Scientist: How does a small helical binder grip a site where aromatic and aliphatic side chains on strands lie beside polar groups and a glycine-rich tail? The target is a bacterial ThiS family protein.

Its sequence is: MPTVHFTANLQRHVACPTTTVEGATVGEVLAAVFDQNPRLRGYVLDEQGAVRKHMNVFVDGQQIRDRVGLGDAVTPASEIYVIQALSGG

The starting 70-residue minibinder is: SVSLELIDAVENFAVETAEEVGKKYPDLSEAELIAIVNRRGSRRFPNFPPAMMRFFSQSAVKEYRRKAAQ

This is the structural model for those sequences.
Amino acid sequence: MPTVHFTANLQRHVACPTTTVEGATVGEVLAAVFDQNPRLRGYVLDEQGAVRKHMNVFVDGQQIRDRVGLGDAVTPASEIYVIQALSGG
Amino acid sequence: SVSLELIDAVENFAVETAEEVGKKYPDLSEAELIAIVNRRGSRRFPNFPPAMMRFFSQSAVKEYRRKAAQ
Repeated sequence: MPTVHFTANLQRHVACPTTTVEGATVGEVLAAVFDQNPRLRGYVLDEQGAVRKHMNVFVDGQQIRDRVGLGDAVTPASEIYVIQALSGG
Repeated sequence: SVSLELIDAVENFAVETAEEVGKKYPDLSEAELIAIVNRRGSRRFPNFPPAMMRFFSQSAVKEYRRKAAQ
């Protein structure tokens, strides 16, 4: 099961410990995370379901390419990092 | 795998470096300051993923410059 990490800047707003969930894409993984932690969704995604401009998602050290469709591939060994920028960057 | 402790250390290093270098060389462009912070971060943390290092360097420099503009 892929592992999802959240950086300290995001954890100041909502408790979001490292977790493992099932999913073959970033979108599936994040949906599973939000099922377990519904308050987290609004901090990560906008109203259209895209990753917010202040947020960045990395899969195995690489920034995702599909911030809207969240279609980037994920494997069972993947390490996913959800990172809040300091200045919206 | 990259630990959360390592991520915290990298972020702190980038923030401190942006502040130090930005104060010493106030005429650097944003891009020039980012390049310096990223290069120093990559040397200090050689096994940290390069794309994540670039992200933290950009974030730290943007925050430094936002604060400096107030």

Colleague: Every effect I describe rests on how a computed structure's interface is rated, so neither structures nor outcomes are measured. The binder's N-terminus meets target Glu79 and Tyr81, while its third helix runs across target Phe58 and Ile83 toward the tail. Residues belong to the binder unless I call them the target's.

Scientist: What about lysine in place of Phe56, which rests on target Ile83, and arginine in place of Glu63, which grazes target Leu86 and Ser87?

Colleague: That is expected to hurt, so the start remains our working design. No reliable binding arrangement emerges. Putting a charge beside a nonpolar isoleucine may contribute.

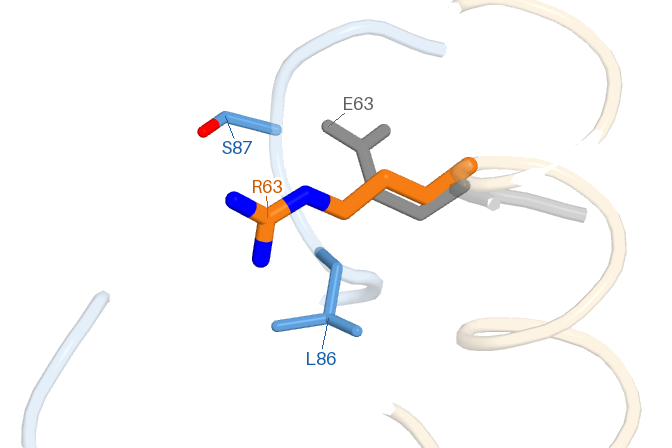
Arginine in place of Glu63 near target Leu86 and Ser87, with the old side chain gray, the new orange and the target blue. The close-ups each come from a single predicted structure, whose polar contacts are dashed; a bond that most other predictions lack is treated as absent in the text.

Scientist: Take histidine in place of both Ser1 and Pro49, isoleucine in place of Met52, and tryptophan in place of Ser59.

Colleague: Ser1 touches target Glu79, Pro49 target Gly61, and Met52 target Phe58, Gly61 and Tyr81. Ser59 hydrogen-bonds to target Leu86's backbone. The variant is expected to hurt badly and cannot be placed with confidence, perhaps because several contact points change shape together.

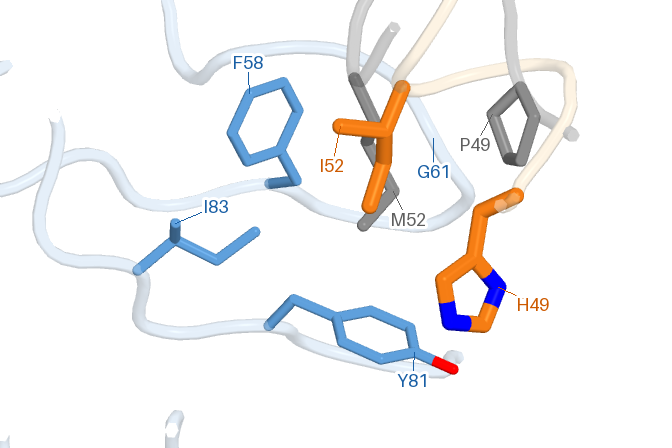
Isoleucine in place of Met52 and histidine in place of Pro49, with target Phe58, Gly61, Tyr81 and Ile83.

Scientist: And aspartate in place of both Asn38, off the interface in helix two, and Glu63, by the target's tail?

Colleague: Little change is expected, and neither is kept. Asp63 leans on target Leu86, while Asp38 makes no lasting contact. Exchanging acids probably leaves the chemistry much the same.

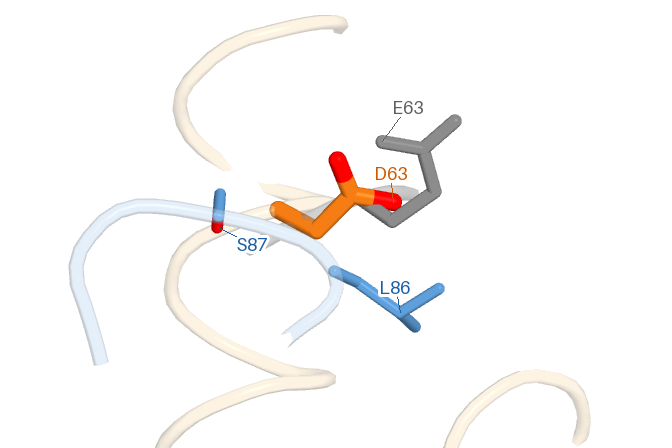
Aspartate in place of Glu63, with target Leu86 and Ser87.

Scientist: Val2 lies against target Tyr81 and makes a backbone hydrogen bond to it, and Glu11 hydrogen-bonds to target Asn9. What of threonine in place of Val2 and glutamine in place of Glu11?

Colleague: Together they are expected to hurt. Thr2 has no stable contact, and Gln11 rests on target Leu86 instead. Losing either hydrogen bond could be responsible.

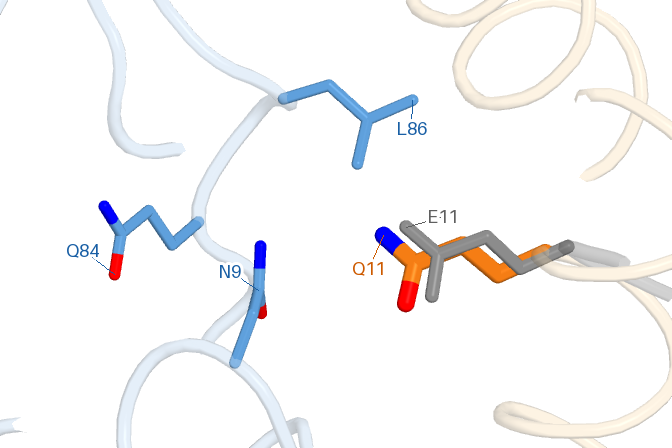
Glutamine in place of Glu11, with target Asn9, Gln84 and Leu86.

Scientist: Suppose we put arginine in place of Lys62, which has no regular target partner, and histidine in place of the lightly touching Glu63.

Colleague: This pair is expected to help and enters the working design. Arg62 brushes target Gly89, while His63 sits against target Leu86 and hydrogen-bonds to target Ser87. A ring offering both packing surface and polar atoms plausibly suits this tail, though the mutations aren't separated.

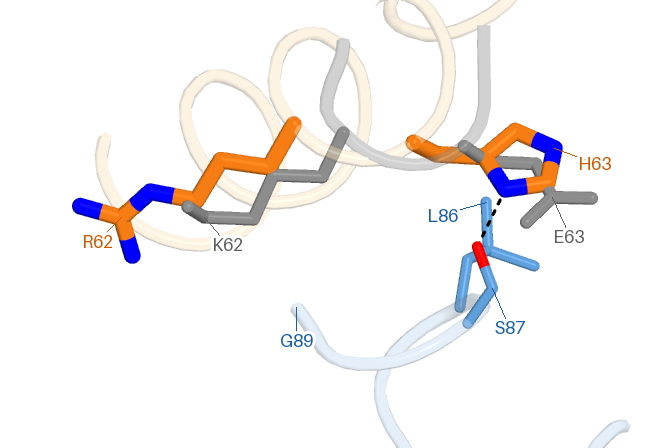
Histidine in place of Glu63 and arginine in place of Lys62, with target Leu86, Ser87 and Gly89.

Scientist: At those same tail contacts, consider glutamate in place of Arg62 and aspartate in place of His63, plus leucine in place of Ile7 and glutamate in place of Lys24.

Colleague: Ile7 touches target Thr7 and Tyr81, and Lys24 lies outside the interface. The combination is expected to hurt greatly. Leu7 keeps only target Tyr81, Glu24 stays clear, Glu62 skims target Ser87, and Asp63 meets target Leu86 without histidine's hydrogen bond. Acids may be unwelcome near the target's terminal carboxylate.

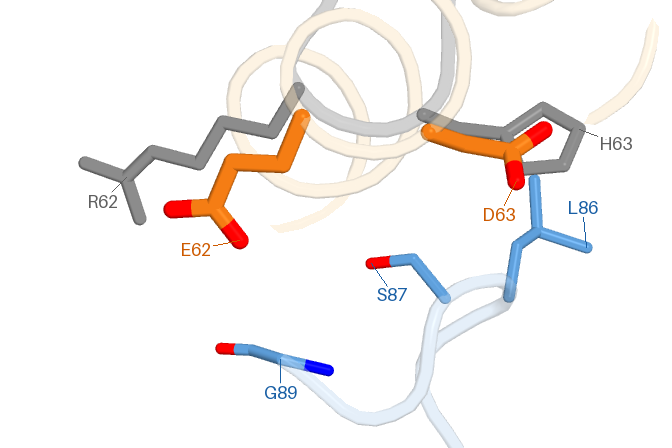
Aspartate in place of His63 and glutamate in place of Arg62, with target Leu86, Ser87 and Gly89.

Scientist: How about leucine in place of Val2, tyrosine in place of Phe56, and proline in place of both Ser59 and Arg62?

Colleague: The originals reach target Tyr81, Ile83, Leu86 and, faintly, Gly89, respectively. Replacing them is expected to hurt severely, leaving no dependable model of the complex. Proline lacks the backbone NH that a helix needs, so helix three probably suffers.

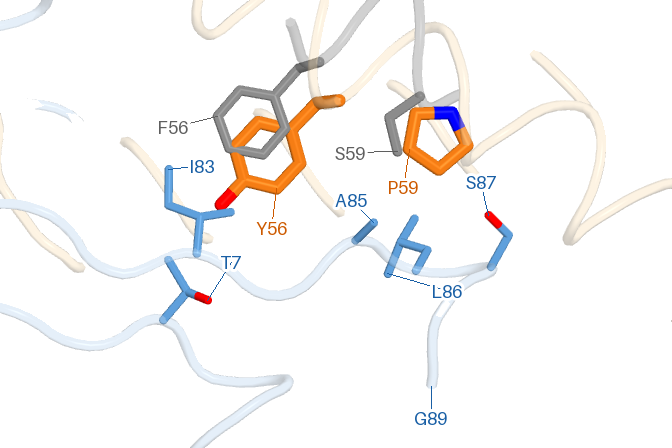
Proline in place of Ser59 and tyrosine in place of Phe56, with target residues including Ile83, Ala85 and Leu86.

Scientist: What about proline in place of Val2, on target Tyr81, and valine in place of Ser57, which lacks a steady contact?

Colleague: That looks neutral and isn't carried forward. Val57 stays unengaged, and Pro2 preserves valine's packing and backbone bond, suggesting this loop accommodates proline. His63 gains a bond to target Ser87's backbone, while Ile7 leaves target Thr7.

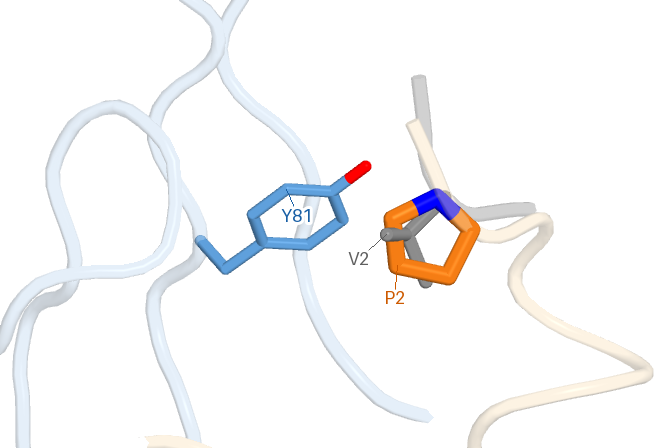
Proline in place of Val2, with target Tyr81.

Scientist: And tryptophan in place of that Val2, with phenylalanine in place of Leu4, which grazes target His5, Phe6, Thr7, Gln11 and Thr18?

Colleague: These are expected to hurt a great deal. The binder's placement becomes uncertain, possibly because large rings crowd its N-terminal contacts.

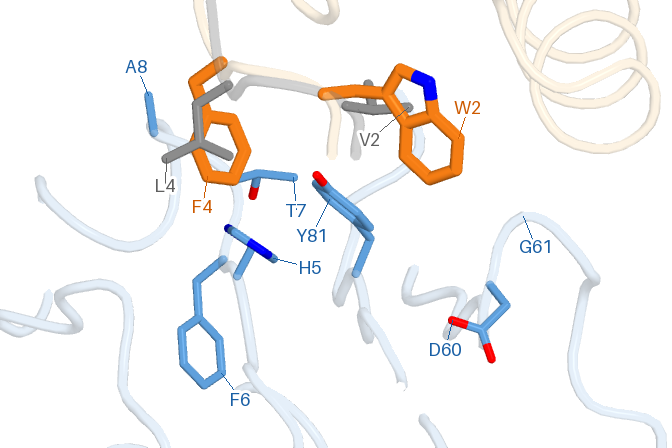
Phenylalanine in place of Leu4 and tryptophan in place of Val2, with target residues including His5, Thr7 and Tyr81.

Scientist: Consider proline in place of Val2, alanine in place of Asp8, aspartate in place of Tyr25, and glycine in place of Asp27.

Colleague: Val2 holds target Tyr81, Asp8 brushes target Ala8, and the others occupy a loop off the interface. The set is expected to help, and all four join the working design. Pro2 retains valine's interactions, the other three make no lasting contact, and Ile7 loses target Thr7. The contacts don't explain the gain.

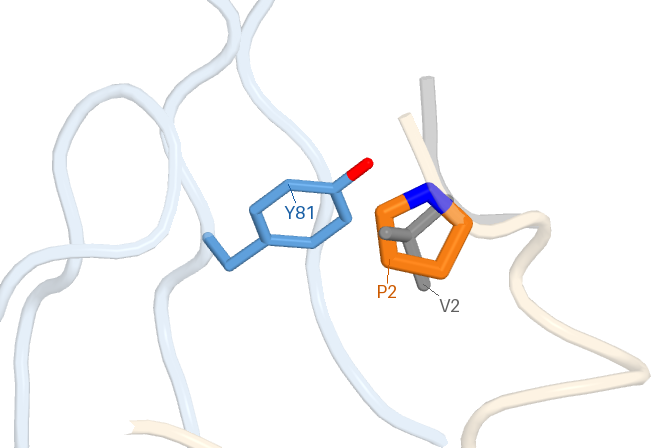
Proline in place of Val2, beside target Tyr81.

Scientist: What happens with tyrosine in place of both Pro2, on target Tyr81, and Glu11, bonded to target Asn9?

Colleague: They are expected to hurt sharply, and no trustworthy arrangement appears. Bulky rings may disrupt either attachment.

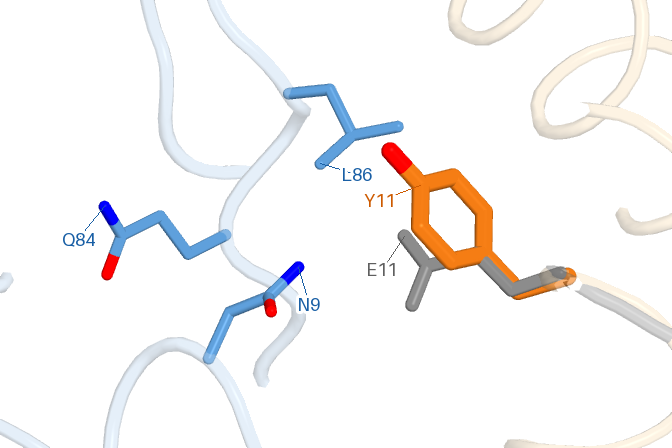
Tyrosine in place of Glu11, overlaid on the earlier design's pose, with target Asn9, Gln84 and Leu86.

Scientist: Neither Lys23 nor Asn38 steadily touches the target. What of arginine in place of Lys23 and aspartate in place of Asn38?

Colleague: No real difference is expected, so the working design stands. Both remain outside the interface, which may be why, although His63 gains a bond to target Ser87's backbone and Arg66 meets target Gly88.

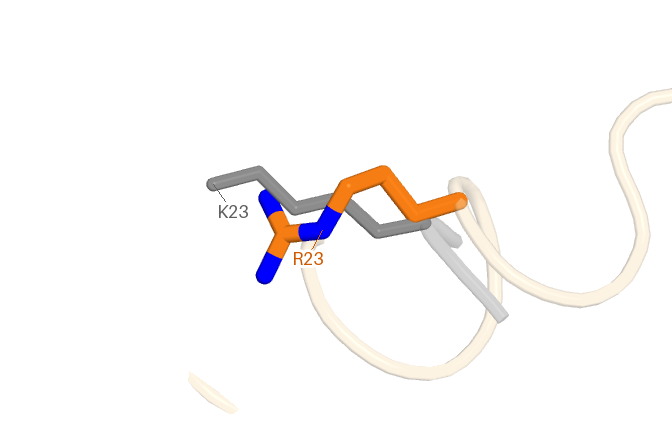
Arginine in place of Lys23, with no target residue near enough to draw.

Scientist: Take valine in place of Pro2, tryptophan in place of Phe55, lysine in place of Arg62, and glutamate in place of His63.

Colleague: Phe55 covers target Asn56, Phe58, Ile83 and Ala85, while the others hold target Tyr81 and the tail. This variant is expected to hurt. Val2 and Trp55 keep the same partners, but Lys62 loses target Gly89, and Glu63 merely touches target Ser87. A looser hold on the tail is one possible cause, and tryptophan's bulk another.

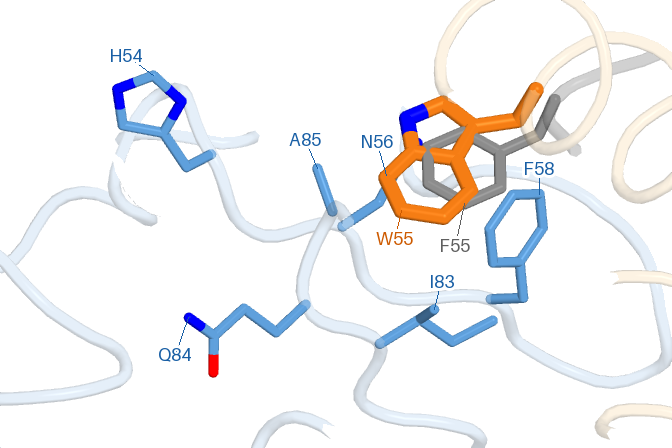
Tryptophan in place of Phe55, with target residues including Asn56, Phe58, Ile83 and Ala85.

Scientist: How about methionine in place of Phe56, on target Ile83, and lysine in place of Arg62, on target Gly89?

Colleague: The prediction hardly moves, and neither is adopted. Met56 lacks a stable contact, but Lys62 keeps target Gly89 and Ser59 gains target Ala85. The ring at 56 seems dispensable.

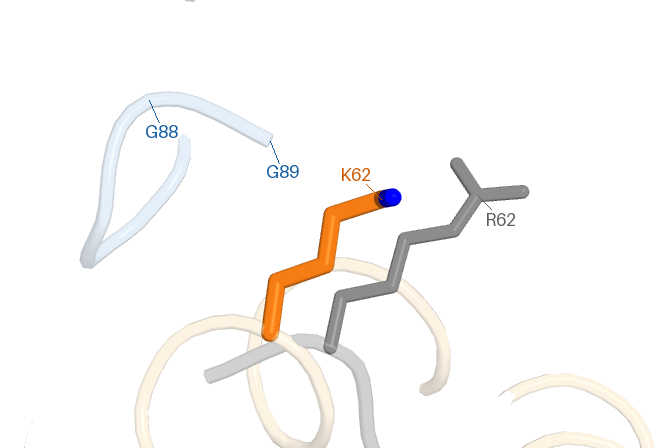
Lysine in place of Arg62, with target Gly88 and Gly89.

Scientist: And asparagine in place of Pro49, against target Gly61, with tryptophan in place of Ser59, bonded to target Leu86's backbone?

Colleague: That is expected to hurt heavily, despite new contacts. Asn49 adds a bond to target Gly61's backbone, and Trp59 spreads over target His54, Ala85 and Leu86 without serine's bond. Leu4 gains target Thr7 and Val15 target Leu86, while Ser1 loses target Glu79. Such scattered changes suggest that the binder shifts, perhaps to accommodate tryptophan.

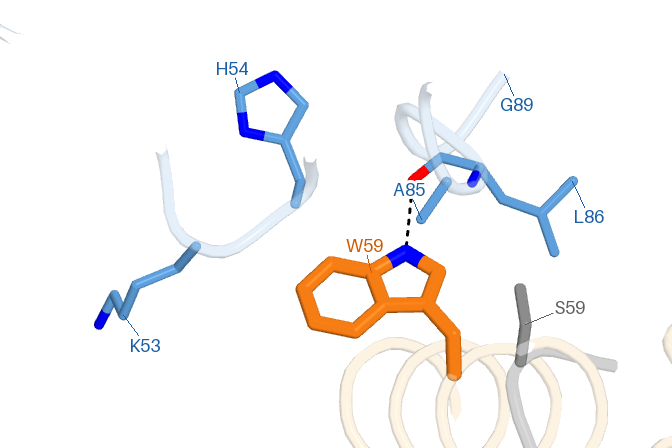
Tryptophan in place of Ser59, with target residues including His54, Ala85 and Leu86.

Scientist: What about histidine in place of Glu11, target Asn9's partner, and serine in place of Ala51, which skims target Phe58, Gly61 and Gln62?

Colleague: The pair is expected to hurt badly. Ser51 bonds to target Gln63's backbone, and His11 trades target Asn9 for packing against target Leu86. Every variant replacing Glu11 fares worse, which suggests its bond matters, although none changes it alone.

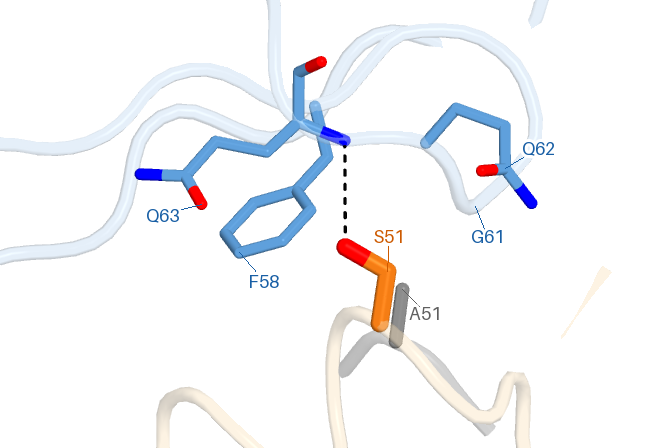
Serine in place of Ala51, with target Phe58, Gly61, Gln62 and Gln63.

Scientist: His63 engages target Leu86 and Ser87, and Arg66 touches that serine too. What of leucine in place of His63 and tyrosine in place of Arg66?

Colleague: They are expected neither to help nor to hurt, and aren't retained. Leu63 rests on target Leu86 and Tyr66 on target Gly88. Packing may compensate for the missing hydrogen bond.

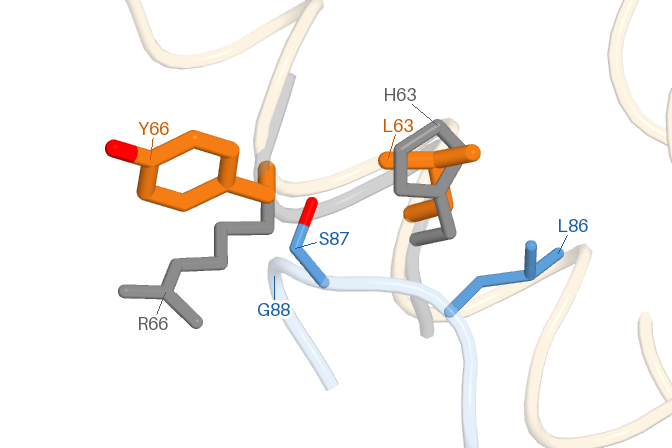
Leucine in place of His63 and tyrosine in place of Arg66, with target Leu86, Ser87 and Gly88.

Scientist: Consider isoleucine in place of Val15, just reaching target Leu86, and tyrosine in place of Phe55, over target Asn56, Phe58, Ile83 and Ala85.

Colleague: The expected result is about even, so the working design stays. Ile15 settles against target Leu86. Tyr55 adds a hydrogen bond to target Asn56 but leaves target Ala85, and Ser59 loses its bond to the target backbone. Gains and losses may cancel.

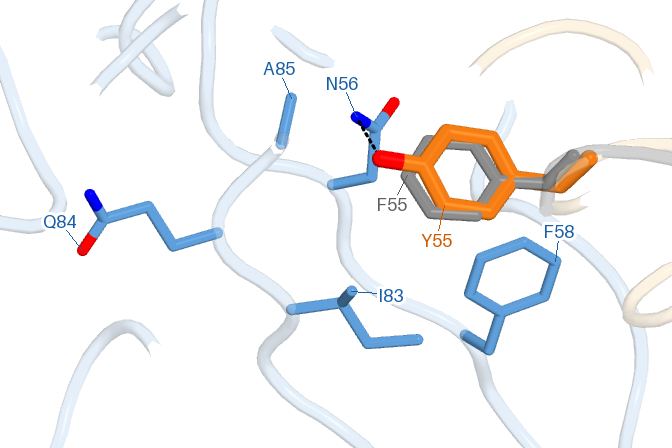
Tyrosine in place of Phe55, with target Asn56, Phe58, Ile83, Gln84 and Ala85.

Scientist: And arginine in place of Met53, which has no steady target partner, with methionine in place of Phe56, on target Ile83?

Colleague: These are expected to help, and both are kept. Neither new residue holds the target, but Ala51 gains target Phe58, Met52 target Ile83, and Ser59 target Ala85. Helix three may seat more closely. Met56 is neutral alongside Lys62, so the gain could come from Arg53 or the combination.

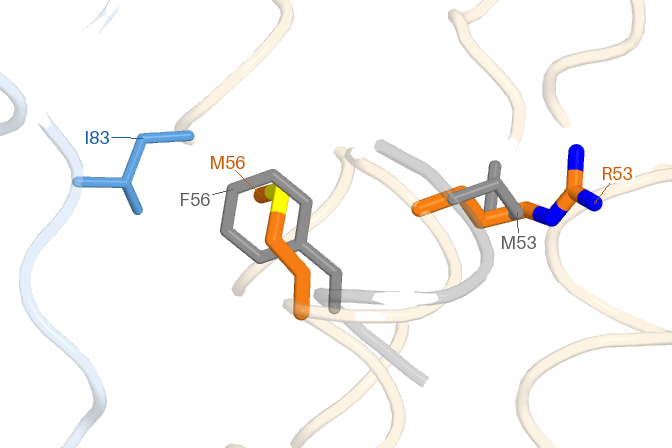
Methionine in place of Phe56 and arginine in place of Met53, with target Ile83.

Scientist: Which design comes out best overall?

Colleague: That one, which is predicted to be far better than the start, with a confidently modelled interface. It carries Pro2, Ala8, Asp25, Gly27, Arg53, Met56, Arg62 and His63.

Its sequence is: SPSLELIAAVENFAVETAEEVGKKDPGLSEAELIAIVNRRGSRRFPNFPPAMRRFMSQSAVRHYRRKAAQ

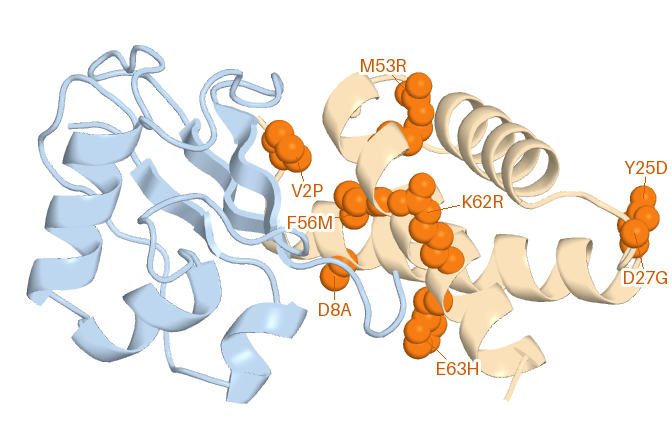
The whole final complex, with the target pale blue, the binder pale orange and side chains differing from the start as orange spheres.

Scientist: So what does this target want from a binder?

Colleague: The predictions favor a nonpolar center, with Ala51, Met52 and phenylalanine or tyrosine at 55 covering the patch around target Phe58 and Ile83. Beside it, they favor compact valine or proline at 2 and Ile7 against target Tyr81, with Glu11 reaching target Asn9.

Along the target's tail, they favor small Ser59, a basic residue at 62, and a side chain at 63 that can lie against target Leu86, such as histidine, which also bonds to target Ser87. Arg66 extends the contact to target Gly88.

They disfavor variants with large aromatics at 2, 4 or 59, replacements for Glu11, prolines within helix three, or acids at 62 and 63. Because the mutations come in groups, each preference for a single position remains an inference.